The target is a protein kinase domain-containing protein from Phytophthora, and the sequence used here may be just one domain of it. Its site is a largely helical surface, where a patch of nonpolar side chains is bordered by acidic residues and by loops bearing aromatic rings.

Target sequence: MTAGVGSSLWMAPEVMMGKRYGEKADVFSLGVVISELDTHDLPYSHAKEGNSSGSGHPLPDTAVLQMVSMGKLRVRFSPFMDPGMARFVGSCVSVDPQLRPTAAEVLYYLQVATRNQHF

The starting design, a minibinder of 92 residues: SLAEKIKKIGFDSKEDIKKVIEELEKEIEKIKKEIEAIKDKNSEEYKKLKKKLDIYERHRDQLEALLNHFHIESVAIELFGYLMKRILPYLQ

All structures and outcomes below come from a structural model, so they are plausible predictions that no experiment has checked.

At the start, the binder's fourth helix lies across target L30, V33, I34, L37, L107 and L110. Its third helix reaches target W10, E36 and H40, and the loop between the two sits over target D26. Each step makes one or two swaps in the parent, the best design so far.

The first step combines I72S in that loop with V75L in the fourth helix. Binder I72 touches target E23 and hydrogen-bonds through its backbone to D26, while binder V75 touches target L107. The variant is predicted to bind more tightly and becomes the parent. Serine preserves the contacts at position 72, and leucine extends to target D26, A103 and V106, although the side chain of binder H71 lets go of D26. The longer leucine probably fills its space better, but the two swaps are not tested separately.

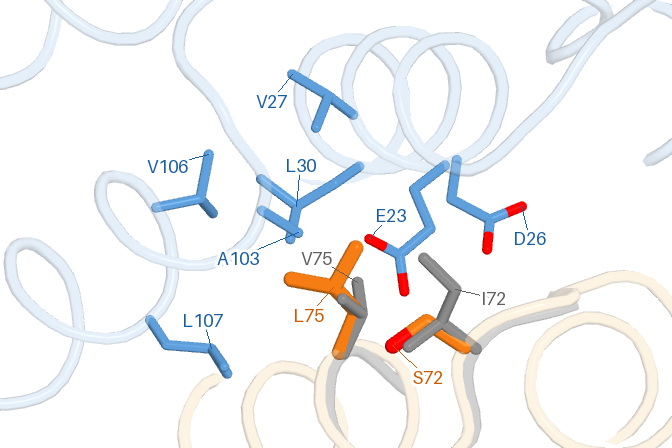
V75L and I72S near target E23, D26, A103, V106 and L107, with old side chains gray, new ones orange and target residues blue. Throughout, dashed lines are the polar contacts of just the one model drawn; the text counts only contacts that most of the models share.

F11M changes a binder loop residue that has no lasting contact with the target. Predicted binding is essentially unchanged, and the parent stays. Methionine finds no steady partner either, which suggests that this position contributes little here.

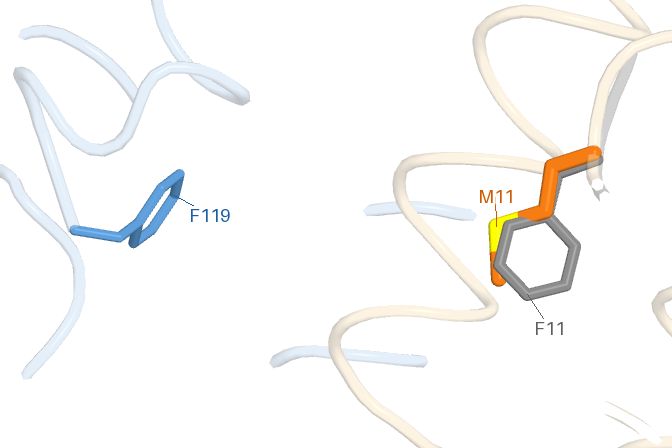
F11M, shown with target F119.

Next comes E78L, in the fourth helix, where the glutamate rests against target L107 and L110. The modelled interface deteriorates, and the swap is dropped. Leucine retains only L110, and binder Y82 loses touch with target M85. Glutamate may suit this spot because its carbon stem can lie against leucines while its charged tip stays in water.

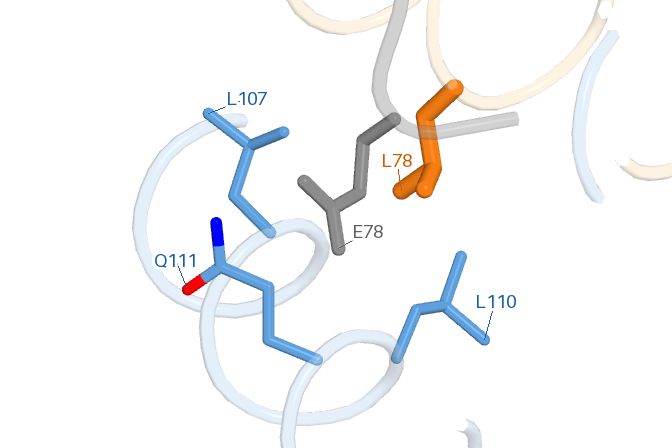
E78L beside target L107, L110 and Q111.

Q62A and Y82F are made together. Binder Q62, in the third helix, touches target W10, and binder Y82, in the fourth, lies against target I34, L37 and M85. The pair is predicted to weaken binding and is not kept. Alanine now touches target L37, while phenylalanine keeps M85 and trades I34 and L37 for L110. Each swap removes a polar group and alters the packing, so either could be responsible.

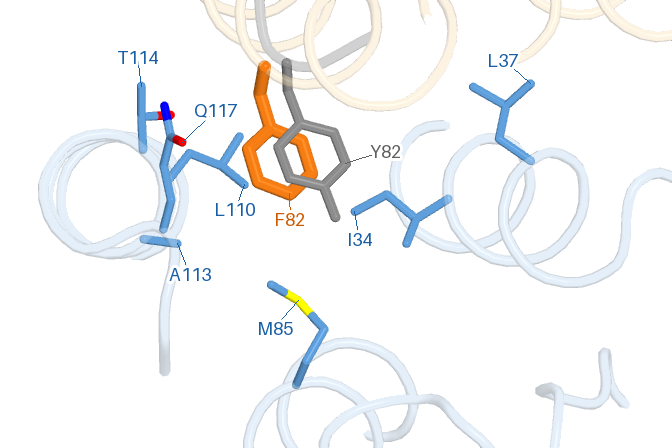
Y82F among target I34, L37, M85 and L110.

L79W replaces a fourth-helix leucine seated on target L30 and V33. By the model, this variant is far less likely to bind, so leucine stays. The binder can no longer be placed reliably on the target. The middle of the nonpolar patch probably has too little room for tryptophan's double ring.

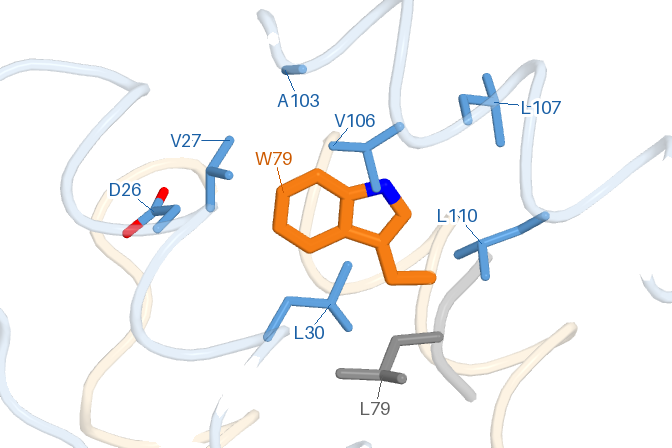
L79W with target L30, V106, L107 and L110.

The following step pairs A65V with L75F. Binder A65, in the third helix, touches target W10, and binder L75 meets target D26, A103, V106 and L107. The modelled interface holds about level, and neither swap is carried forward. Valine adds target V33 and phenylalanine adds V27, but binder L79 loses V33 and binder E78 loses target L110. The gains and losses may cancel, and a ring appears tolerable at position 75, at least in this pairing.

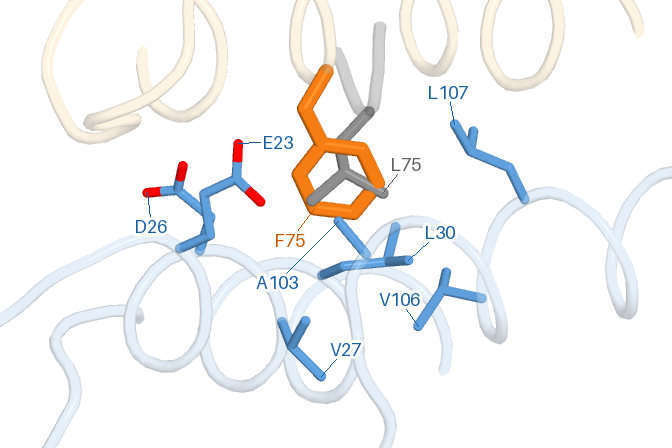
L75F near target D26, V27, A103, V106 and L107.

F70K alters the connecting loop, where the phenylalanine nestles against target W10, D26, S29 and L30. Predicted binding is much weaker, and the parent stands. No dependable bound arrangement emerges. Although the acidic D26 is close, lysine probably cannot make up for losing nonpolar packing and placing a charge in a sheltered spot.

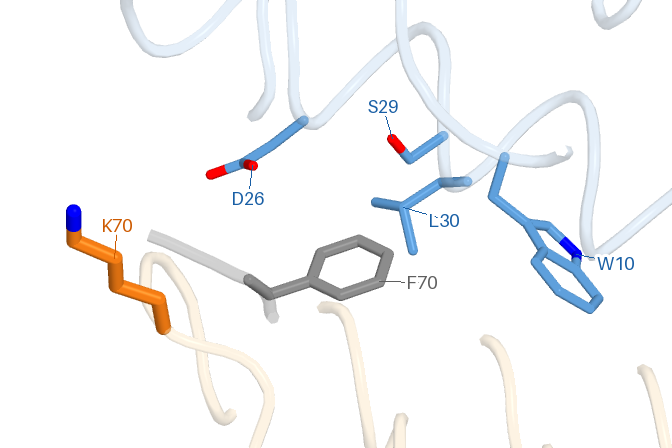
F70K with target W10, D26, S29 and L30.

F70R changes the same residue, this time alongside H71F, at a loop histidine whose backbone hydrogen-bonds to target D26. The variant is predicted to bind far more weakly and is discarded. Its position on the target is too uncertain for contacts to be read. Arginine may share lysine's difficulty, though H71F could also contribute.

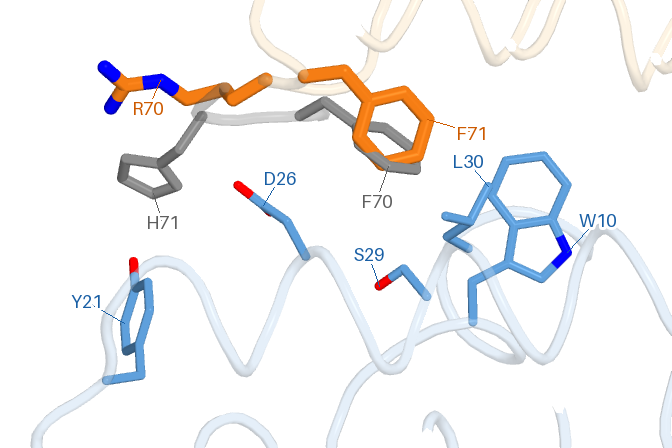
F70R and H71F with target W10, Y21, D26, S29 and L30.

L79K and R86N both fall in the fourth helix, where L79 covers target L30 and V33 and R86 only grazes target Q117. The modelled interface deteriorates sharply, and both swaps are set aside. The model finds no convincing way to seat this binder. A charge in the nonpolar patch is the likelier cause, but the effect of R86N cannot be separated from it.

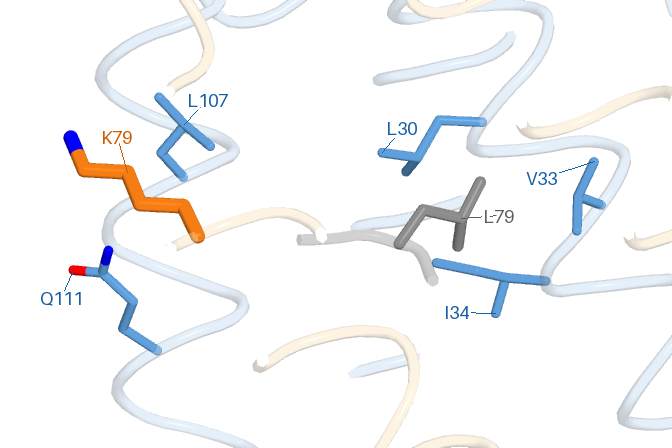
L79K, with the variant laid onto the parent's pose, near target L30, V33 and I34.

L75Y puts tyrosine where leucine contacts target D26, A103, V106 and L107. This swap is predicted to weaken binding greatly, and leucine is retained. The variant has no well-defined docking position. Since phenylalanine is tolerated here in company with A65V, the likely problem is the hydroxyl, which adds length and needs a hydrogen-bond partner in mostly nonpolar surroundings.

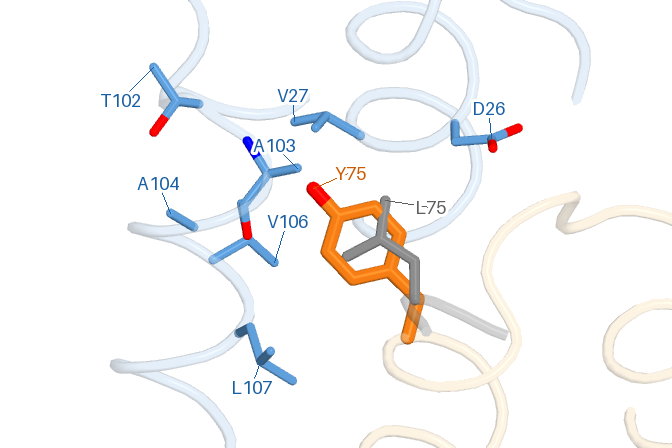
L75Y among target D26, V27, A103, V106 and L107.

F70N is combined with E78L, replacing the loop ring on target W10, D26, S29 and L30 and the glutamate on target L107 and L110. Binding becomes far less likely, by the model, and the parent is unchanged. No trustworthy complex forms. E78L alone does less harm, which suggests that the small, polar asparagine adds a penalty of its own.

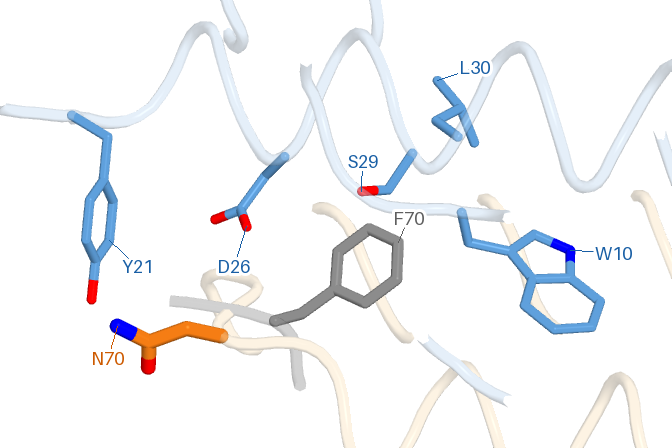
F70N with target W10, Y21, D26, S29 and L30.

F70I exchanges that same ring, lying on target W10, D26, S29 and L30, for a branched aliphatic side chain. Predicted binding is stronger, and this variant becomes the parent. Isoleucine keeps D26, S29 and L30, while binder H69 takes up the contact with W10 and binder Q62 hydrogen-bonds to the backbone of target E36. Position 70 thus seems to need nonpolar character without needing a ring, and a smaller side chain may let its neighbours settle.

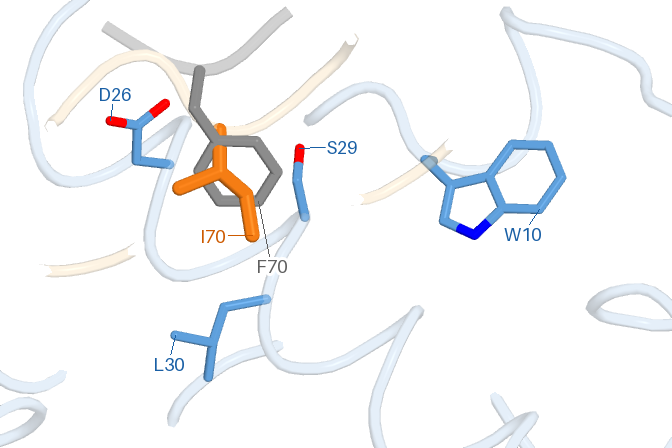
F70I with target W10, D26, S29 and L30.

H69N acts at the end of the third helix, where the histidine touches target S7 and W10 and hydrogen-bonds to the S7 backbone. The swap makes no appreciable difference to predicted binding and is not adopted. Asparagine keeps only W10, so the bond to S7 appears dispensable.

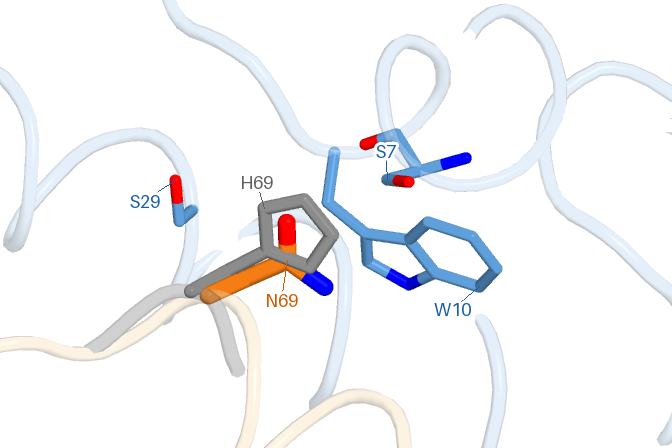
H69N near target S7, W10 and S29.

In the loop, H71Y replaces a histidine that leans on target Y21 and bonds through its backbone to target D26. The variant is predicted to bind more weakly, so histidine remains. Tyrosine preserves both interactions and adds target M1, but a distant salt bridge between binder R86 and target D38 disappears. The local contacts do not explain the decline, though the larger ring might shift the binder.

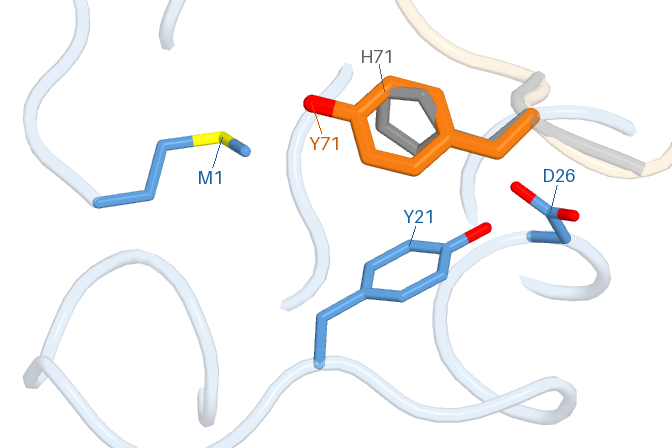
H71Y with target M1, Y21 and D26.

D54K reverses the charge of a third-helix residue with no persistent target contact. The modelled interface improves, and the swap joins the parent. Lysine forms a salt bridge with target D41. Nearby, binder I55 and H59 now press against target H40, and binder R58 reaches target L42. Replacing a like charge with an opposite one plausibly draws this part of the helix toward the target loop.

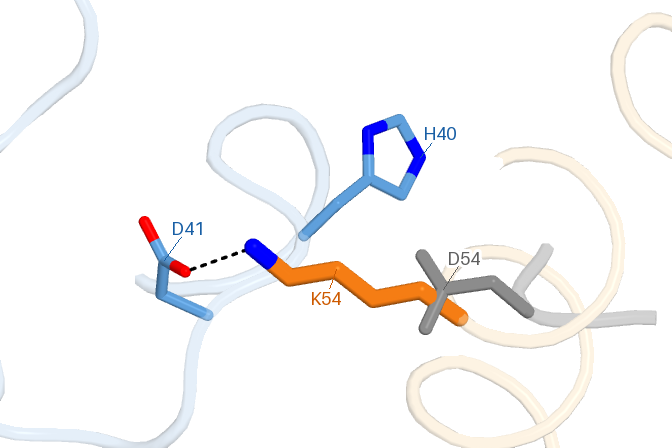
D54K beside target H40 and D41.

Q62I and L83P come together. Binder Q62 touches target E36 and bonds to its backbone, while binder L83, in the fourth helix, covers target V33 and L37. Predicted binding is far weaker, and the pair is rejected. Isoleucine touches E36 and L37 without the hydrogen bond, proline scarcely reaches L37, and the salt bridge from binder K54 is lost. Proline lacks the backbone hydrogen that a helix relies on and may distort this one, although Q62I could share the blame.

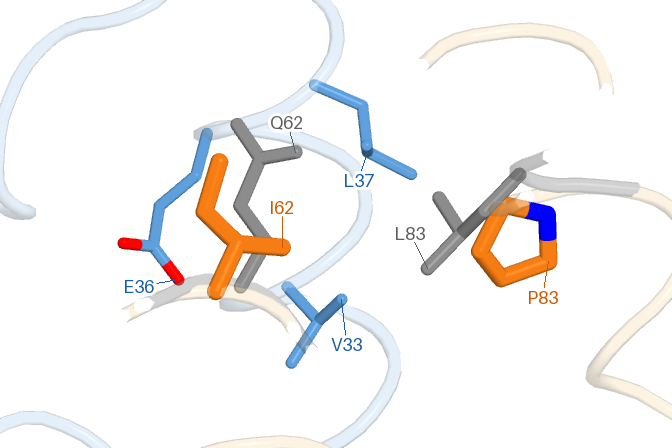
Q62I and L83P with target V33, E36 and L37.

G81P replaces a fourth-helix glycine that makes no regular contact with the target. The model rates the variant less likely to bind, and glycine stays. Proline merely brushes target F119, while binder H71 and K85 lose hydrogen bonds to target D26 and T114, respectively, and binder I87 leaves target L37. Such scattered losses suggest strain passed along the helix.

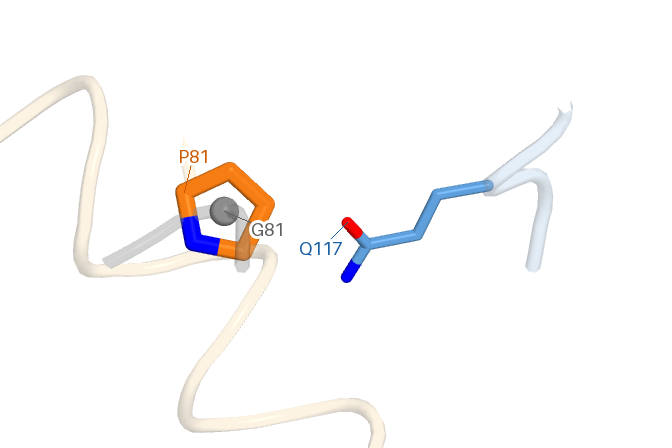
G81P, shown with target Q117.

The best design overall carries D54K, F70I, I72S and V75L, and is predicted to bind far more tightly than the starting design, with an interface that is modelled with confidence.

Final sequence: SLAEKIKKIGFDSKEDIKKVIEELEKEIEKIKKEIEAIKDKNSEEYKKLKKKLKIYERHRDQLEALLNHIHSESLAIELFGYLMKRILPYLQ

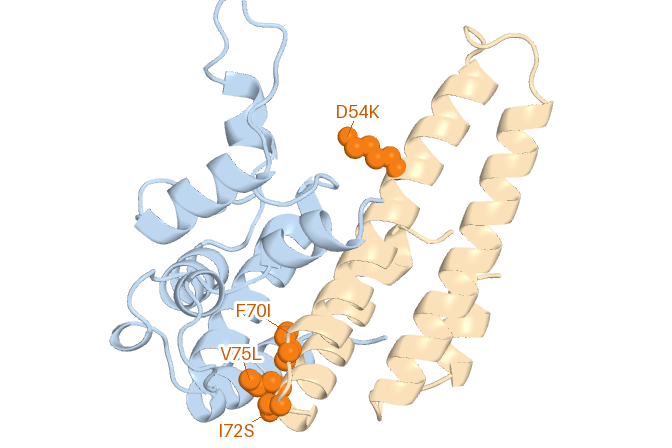
The whole final complex, with the target pale blue, the binder pale orange and the side chains that differ from the start as orange spheres.

For this target, the predictions favor a core of medium-sized nonpolar side chains on the binder: isoleucine at 70 against target D26 and L30, leucine at 75 against A103, V106 and L107, and leucine at 79 against L30, V33 and I34. Binder Y82 and L83 extend that core and Q62 bonds beside it, though these three are changed only in paired swaps.

Around the core, the predictions favor lysine at binder position 54 facing target D41, glutamate at 78 along target L107 and L110, and histidine at 71, in a loop whose backbone bonds to target D26. They argue against charged or polar residues at 70, tyrosine at 75, extra bulk or, probably, charge at 79, and proline within the fourth helix, even at a position that does not itself touch the target.